# Reading substitutions in a minibinder against a RelE/ParE toxin

The surface this binder covers is made of helices and a neighbouring strand, with hydrophobic side chains and small residues lying among charged ones. It belongs to a bacterial toxin of the RelE/ParE family, part of a type II toxin-antitoxin system.

Target sequence: MPYSVEFTEAARKAFLRLPAGVKAKIGSSIDSLGSNPRPRGCKKLRGEESMYHVRVGDYRNVYEIRDRVLLVLILRIGHRREVYR

Our 94-residue minibinder meets that surface mainly with four strands, helped by a helix.

Starting design: DNVSFFVSYKYEGFTGYAILANGKIIFWIYGPNTLLFFSIPAKNVSEEEQRKLMEEAVRETIKRLGGFSEKEKKEIMEFANRLFDEFMKRKKKQ

Co-folded model of the target and the binder:
Amino acid sequence: MPYSVEFTEAARKAFLRLPAGVKAKIGSSIDSLGSNPRPRGCKKLRGEESMYHVRVGDYRNVYEIRDRVLLVLILRIGHRREVYR
Amino acid sequence: DNVSFFVSYKYEGFTGYAILANGKIIFWIYGPNTLLFFSIPAKNVSEEEQRKLMEEAVRETIKRLGGFSEKEKKEIMEFANRLFDEFMKRKKKQ
Repeated sequence: MPYSVEFTEAARKAFLRLPAGVKAKIGSSIDSLGSNPRPRGCKKLRGEESMYHVRVGDYRNVYEIRDRVLLVLILRIGHRREVYR
Repeated sequence: DNVSFFVSYKYEGFTGYAILANGKIIFWIYGPNTLLFFSIPAKNVSEEEQRKLMEEAVRETIKRLGGFSEKEKKEIMEFANRLFDEFMKRKKKQ
């Protein structure tokens, strides 16, 4: 059963600021999370029970998996160096 | 084999991307305080059926997110159809 994908307001705003080519690559990565929310290379955030991130080039997508309701919630998107600010 | 083609399109305060990847067309549609994100099949489906699937996905996404006026729903659907037209036009030139 595929997961729904939703965005926080912060993630939506961050995505809007990305370069166009980066938007396409991150978009493809995010769509794939709907089919497999724990892809090879995803990493669980330290100290968080349900939060993960994946790298897409020089960027990170930080997201939450809510298995009970089949939801991937995109929390933050940003350059790898800056995603935790 | 992930992203093979994409377009971006702006119209009346909306910005959107239609991305061909992994046998799907992935749509990102941005308004002032909203983001619609969904995908539809790209293979073994006619262009007319793809448009119908896109329109249904827009309606389902609007319903799931909630909080849209009837005017906003119409504006979003109009934009989605313009983005789809641009995607198909540029894909045919590919």

All structures and binding outcomes here are computed rather than measured. We compare each candidate with the template, meaning the best design so far, and substitutions always refer to the binder.

## I19V

Does the I19V variant lose affinity for the target? No, predicted affinity is about preserved. Ile19, on the binder's second strand, rests against the target's Ala24, and valine, one carbon shorter, still reaches it. Binder Trp28 loses touch with target Phe7 and Ile30, at no evident cost. The starting design remains the template.

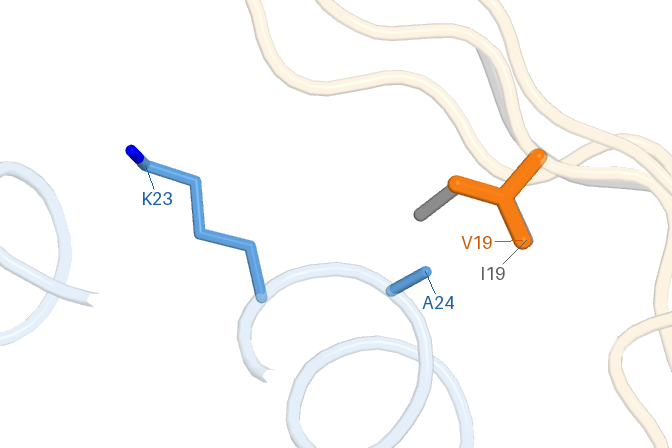
I19V beside target Lys23 and Ala24, with the old side chain in gray, the new one in orange and the target's residues in blue. Only one of the repeated predictions is pictured each time, with dashes for its possible hydrogen bonds; some don't hold up in repeat predictions, and the text doesn't count them.

## I19Y, N33T and F37V

Do I19Y, N33T and F37V together strengthen or weaken the complex? They are predicted to weaken it. In the template, Ile19 meets target Ala24, the loop residue Asn33 grazes target Arg12, and Phe37, on the fourth strand, lies against target Val5, Phe7, Ile30 and Asp31. The candidate has no reliable placement on the target, so we cannot inspect its contacts or divide the blame from this result alone.

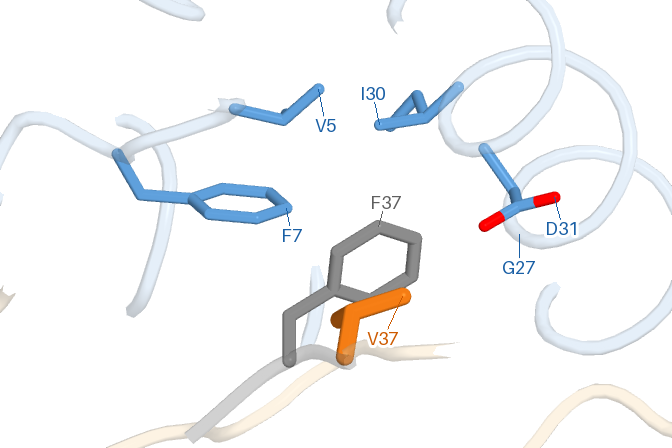
F37V, one of the three substitutions, with target Val5, Phe7, Gly27, Ile30 and Asp31.

## K24N

May I ask whether K24N is bad news for binding? In the prediction, it is neither good nor bad. Lys24, on the binder's third strand, forms a salt bridge with target Asp31. Asparagine offers a neutral hydrogen bond instead, while binder Tyr30 gains contact with target Arg12. The exchange seems roughly even, and the template keeps lysine.

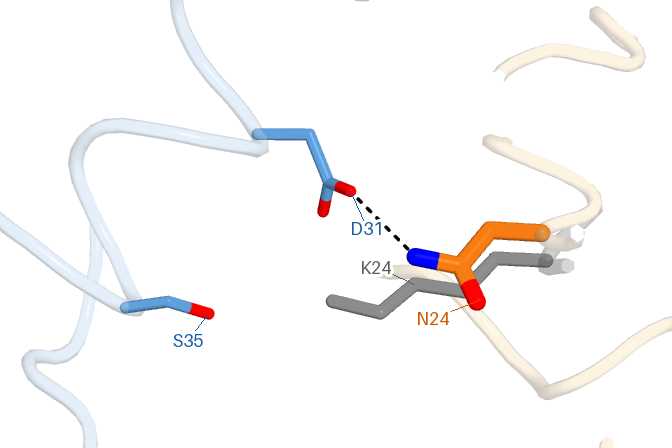
K24N near target Asp31 and Ser35.

## F37N

True or false: with F37N, the binder no longer binds as well as the template? True, it is predicted to bind less well. Phenylalanine covers a patch that includes the target's Val5, Phe7 and Ile30. With asparagine no dependable complex emerges, plausibly because a small polar amide is a poor partner for those hydrophobic side chains.

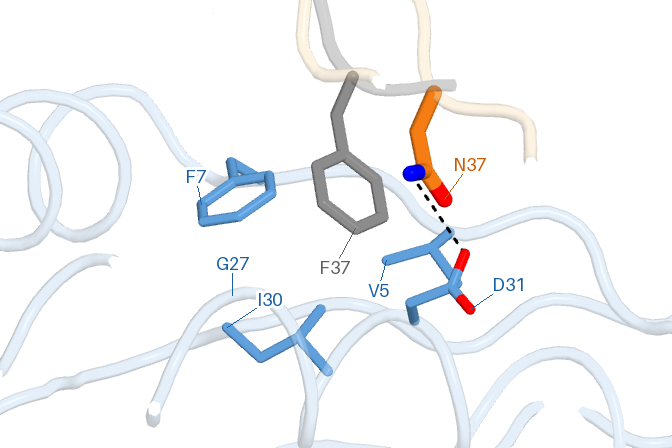
F37N facing target Val5, Phe7, Gly27, Ile30 and Asp31.

## K24H

Does the K24H variant lose affinity? No, its computed affinity is about the same. Histidine, shorter than lysine and usually uncharged, only brushes target Asp31. Together with K24N, this suggests that the salt bridge contributes little here, perhaps because water competes well for both charges. The template is unchanged.

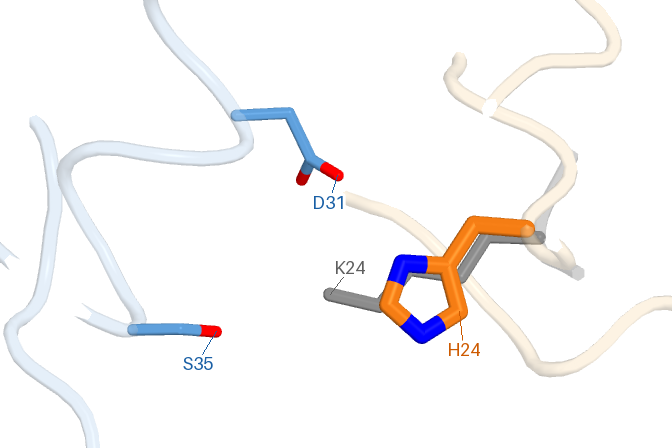
K24H alongside target Asp31 and Ser35.

## F37V

Does F37V alone strengthen or weaken the complex? It weakens the modelled complex. Phenylalanine's broad contact around target Phe7 and Ile30 gives way to an arrangement too uncertain to read. Valine is hydrophobic too, so we can infer that the position also needs size or an aromatic face. The binder keeps Phe37.

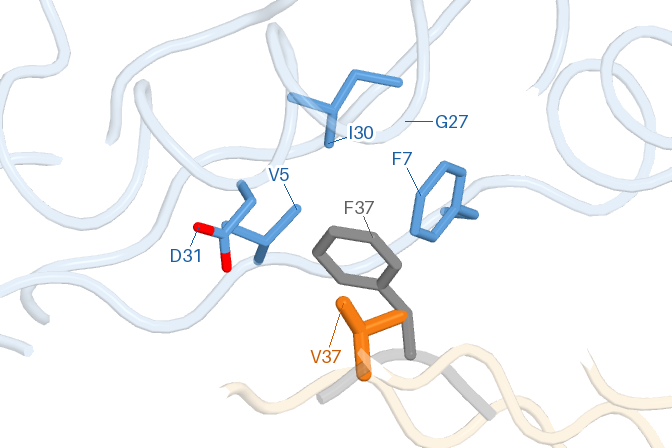
F37V opposite target Val5, Phe7, Gly27, Ile30 and Asp31.

## S8E, Y30A and F68Y

Would you say that S8E, Y30A and F68Y together are bad news for binding? No, they are good news: predicted binding improves. Binder positions 8, on the first strand, and 68, in a loop, make no lasting contact with the target before or after. On the third strand, Tyr30 lies against target Phe15 and Leu16, whereas alanine just skims Leu16.

Elsewhere, binder Tyr17 gains contact with target Phe15, and binder Gly31 and Thr34 form backbone hydrogen bonds to target Arg12. Removing a bulky ring may let the sheet settle closer, though no substitution can claim the credit alone. All three enter the template.

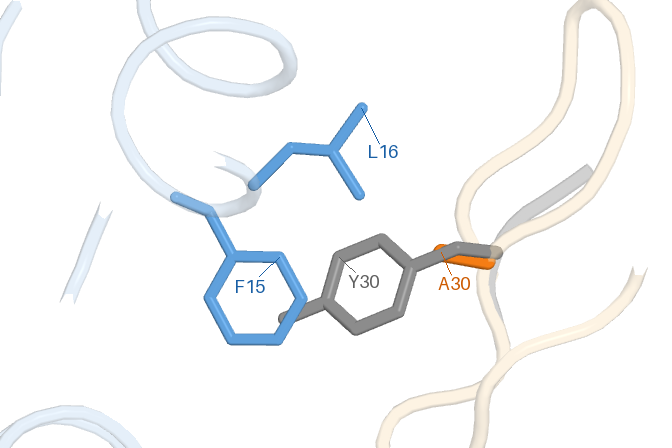
Y30A with target Phe15 and Leu16.

## F37K

True or false: with F37K, the binder falls short of the new template? True, it is expected to bind far less well. Binder Phe37 now touches target Gly27 as well as its earlier partners, and with lysine there is no trustworthy bound structure. Lysine has length, but it would probably have to bury a charge in a largely hydrophobic patch.

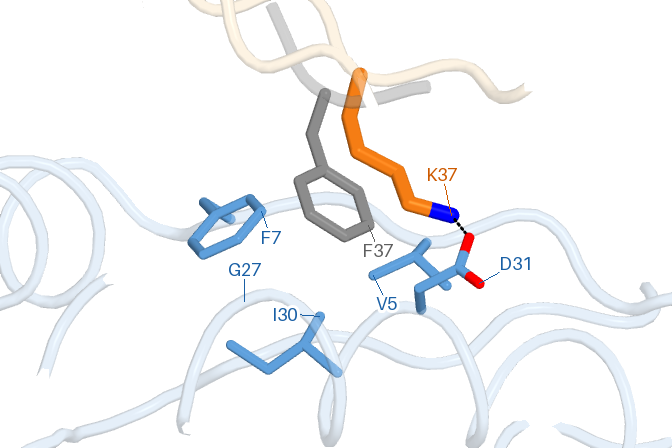
F37K among target Val5, Phe7, Gly27, Ile30 and Asp31.

## F37V on the current template

Does the F37V variant lose affinity in this setting? Yes, predicted affinity is lost. This time we can see the contacts: of phenylalanine's partners, valine retains only target Phe7. Binder Thr34 also loses its bond to target Arg12, and binder Leu65 leaves target Glu6. A new salt bridge from binder Glu8 to target Lys23 and firmer contact between binder Ala30 and target Leu16 apparently cannot make up the difference.

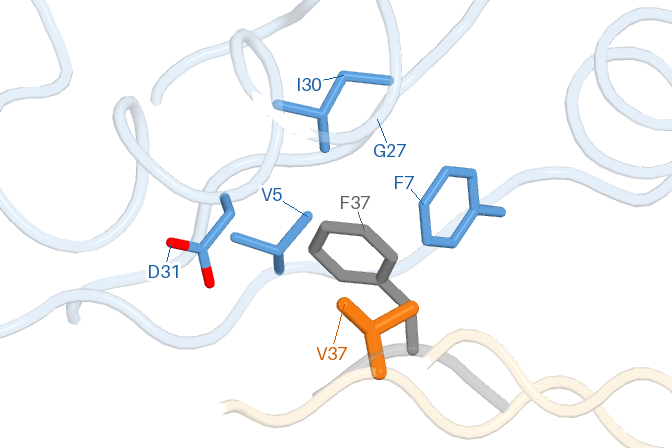
F37V shown with target Val5, Phe7, Gly27, Ile30 and Asp31.

## Y17I

Does Y17I strengthen or weaken the complex? It is predicted to strengthen it greatly. Tyr17, on the binder's second strand, touches target Phe15 and Lys23 and hydrogen-bonds to that lysine. Isoleucine gives up the bond, keeps both contacts and adds target Ala24.

Nearby, binder Glu8 now meets target Ala20 and forms a salt bridge with target Lys23, and binder Thr15 reaches target Leu16, although binder Thr34 loses its bond to target Arg12. A compact hydrophobic side chain may fit the helices better while freeing the lysine for a charged partner. Y17I joins the template.

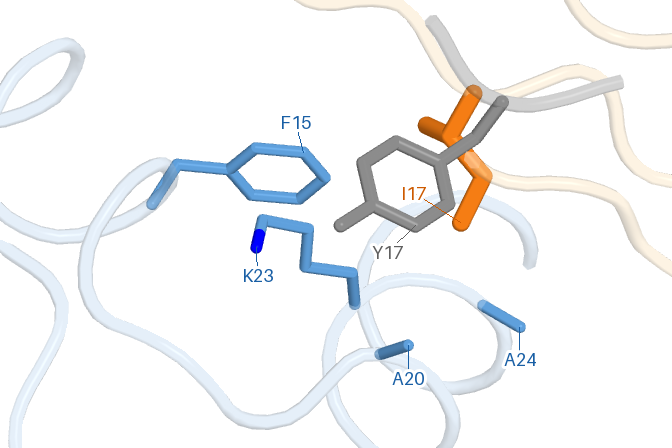
Y17I amid target Phe15, Ala20, Lys23 and Ala24.

## E8D, I19K and G31S

May I ask whether E8D, I19K and G31S are bad news for binding? Yes, the prediction is very bad news. In the template, Glu8 pairs with target Lys23, Ile19 covers target Ala24 and Gly27, and Gly31 makes a backbone bond to target Arg12. The candidate cannot be placed with confidence. Aspartate may be too short, lysine may bring charge to a nonpolar spot, or serine may crowd the backbone; we cannot tell which matters.

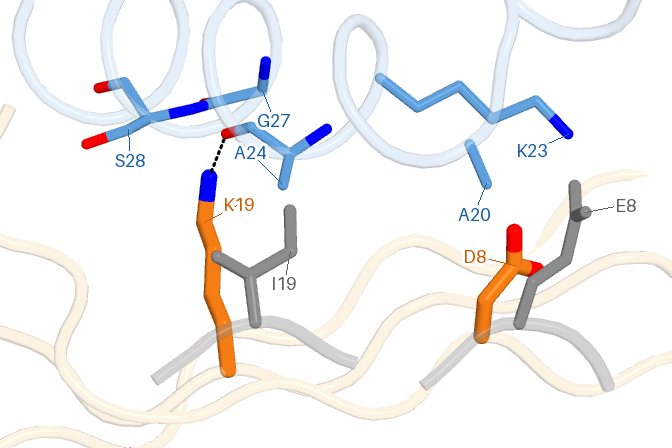
I19K and E8D with target Ala20, Lys23, Ala24, Gly27 and Ser28.

## R64M

True or false: R64M leaves the binder holding the target less well? True, and by a large predicted margin. Arg64, on the binder's first helix, forms a salt bridge with Glu6 on the target's strand. Methionine is long but uncharged, and finds no steady partner. Binder Phe37 also loses target Gly27 and Ile30, and binder Thr15 loses target Leu16, suggesting that the charge pair helps position the whole sheet. Arginine stays.

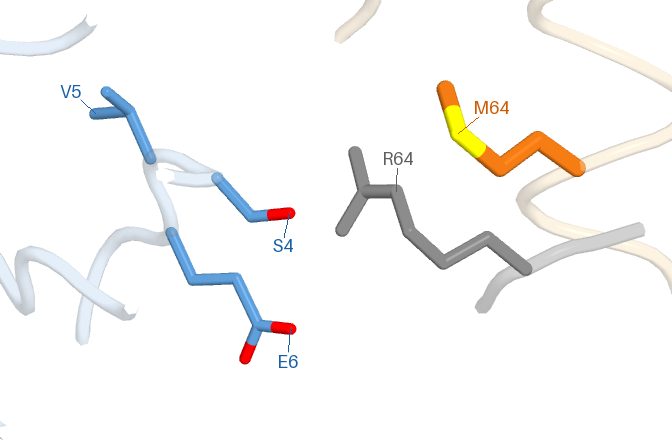
R64M beside target Ser4, Val5 and Glu6.

## W28I

Does the W28I variant lose affinity? No, it gains predicted affinity. Trp28, on the binder's third strand, touches target Phe7, Phe15 and Leu16. Isoleucine keeps only Phe15, while binder Pro32 gains a backbone hydrogen bond to target Arg12. Reduced side-chain contact does not itself explain a gain, but the large indole may have held the nearby loop away from the target. We carry W28I forward.

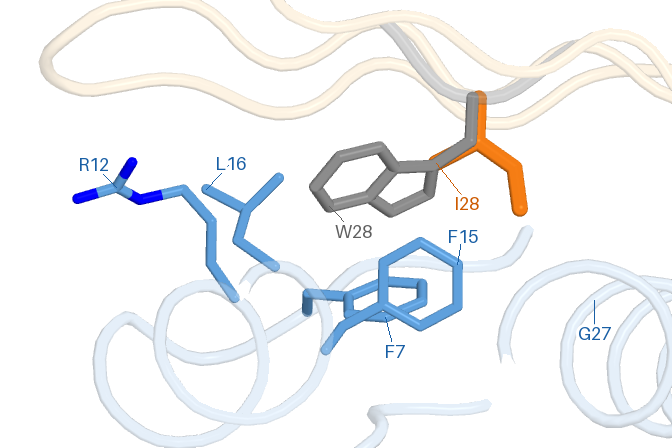
W28I with target Phe7, Arg12, Phe15, Leu16 and Gly27.

## A21S

Does A21S strengthen or weaken the complex? As modelled, it does neither. Ala21, on the binder's second strand, makes only glancing contact with target Ser28, and serine forms a hydrogen bond to it. That bond probably just replaces those both hydroxyls could make with water. The template keeps alanine.

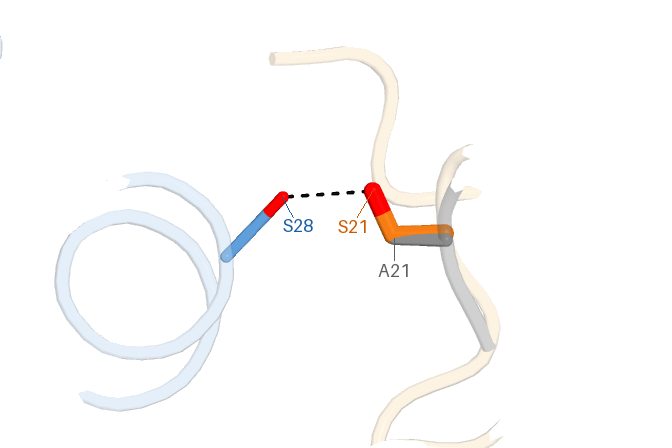
A21S next to target Ser28.

## I26H, P32D and L35I

Would you call I26H, P32D and L35I bad news for binding? Yes, predicted binding is much poorer. Ile26, on the binder's third strand, rests against target Ser28 and Asp31; histidine keeps the first contact and hydrogen-bonds to the aspartate. In the binder's loop, Asp32 lacks proline's backbone bond to target Arg12. On its fourth strand, Ile35 retains leucine's contact with target Phe7 but trades Arg12 for Phe15.

Other contacts shift both ways: binder Val3 gains target Lys25, for instance, while binder Ile17 loses target Phe15 and binder Ile19 loses target Gly27. The sheet may sit differently, but we cannot single out a cause.

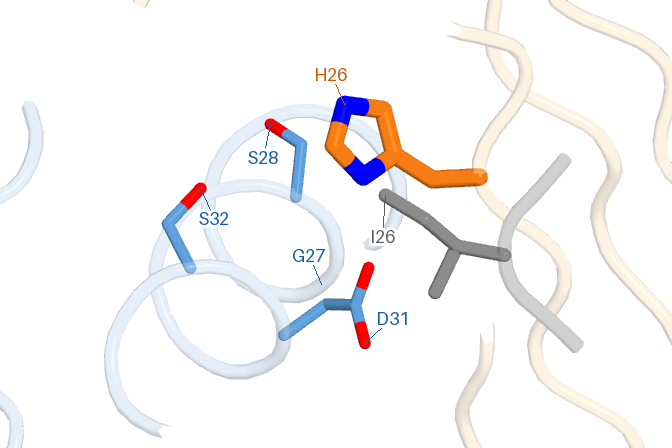
I26H with target Gly27, Ser28, Asp31 and Ser32.

## F6V, I26K and A30F

True or false: with F6V, I26K and A30F, the binder no longer matches the template? True, it is computed to bind far less well. Phe6, on the binder's first strand, covers target Ala20, Gly21 and Ala24, and valine reaches only the last. Binder Lys26 keeps isoleucine's contacts, adding hydrogen bonds to target Ser28 and Ser32 and a salt bridge with Asp31. Binder Phe30 extends alanine's contact with target Leu16 to Phe7, Arg12 and Phe15.

Meanwhile, binder Glu8, Thr15 and Ile17 lose target Ala20, Leu16 and Ala24, respectively. The new contacts may come at the expense of the fit along the first two strands, though the three effects cannot be separated.

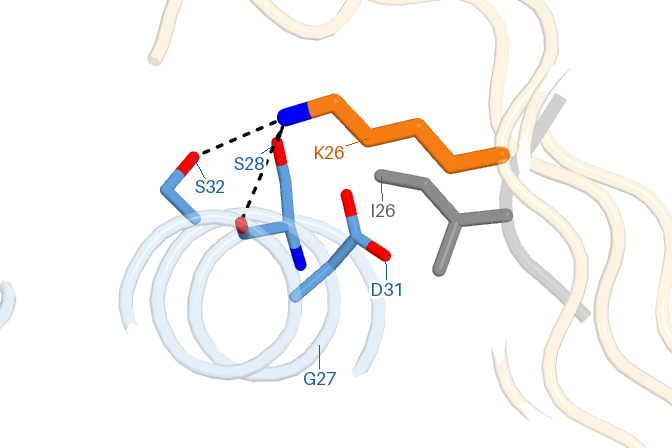
I26K with target Gly27, Ser28, Asp31 and Ser32.

## E8D, I19T and R64M

Does the variant with E8D, I19T and R64M lose affinity? Yes, a great deal of predicted affinity is lost. Binder Asp8 still touches target Ala20 but lacks glutamate's salt bridge to Lys23. Binder Thr19 keeps target Ala24 and loses Gly27. Binder Met64 merely grazes target Ser4, where arginine hydrogen-bonds to it and pairs with Glu6. R64M alone is very costly on an earlier template, so it may account for much of this loss.

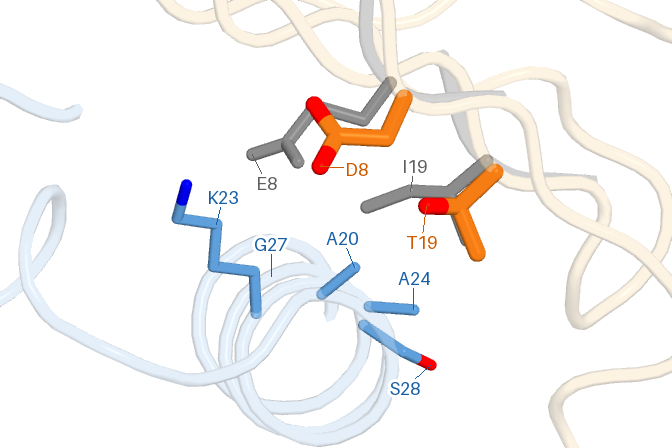
I19T and E8D with target Ala20, Lys23, Ala24, Gly27 and Ser28.

## What this target wants from a binder

The best design carries S8E, Y17I, W28I, Y30A and F68Y. It is predicted to bind far better than the start, and its interface is modelled with confidence.

Final design: DNVSFFVEYKYEGFTGIAILANGKIIFIIAGPNTLLFFSIPAKNVSEEEQRKLMEEAVRETIKRLGGYSEKEKKEIMEFANRLFDEFMKRKKKQ

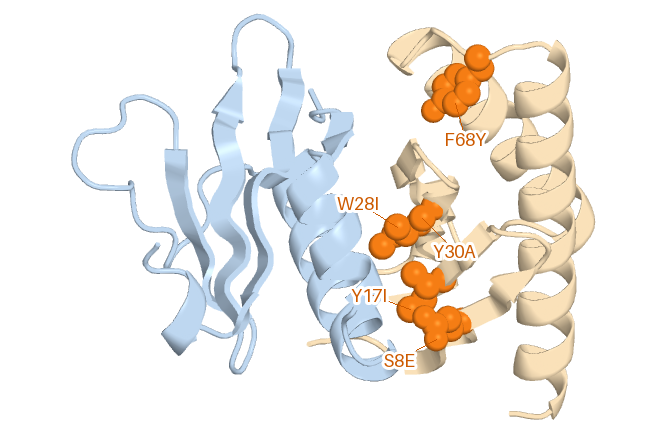
The whole final complex, with the target in pale blue, the binder in pale orange and the side chains that differ from the start as orange spheres.

The predictions favor two anchors on the binder: phenylalanine at 37, over the target's Val5, Phe7 and Ile30, and arginine at 64, paired with the target's Glu6. Against target Phe15 they prefer isoleucine to large aromatics at binder positions 17 and 28. Alanine at 30 and glutamate at 8, which reaches target Lys23, belong to the favored design, as do binder Phe6, Ile26 and the backbone bonds to target Arg12, but none is tested alone.

Some binder positions are more forgiving. Position 19 accepts isoleucine or valine, 21 accepts alanine or serine, and 24 can do without its salt bridge. The predictions argue against a small, polar or charged residue at 37, against removing the charge at 64, and against assuming that a bigger side chain or an extra hydrogen bond must improve the fit.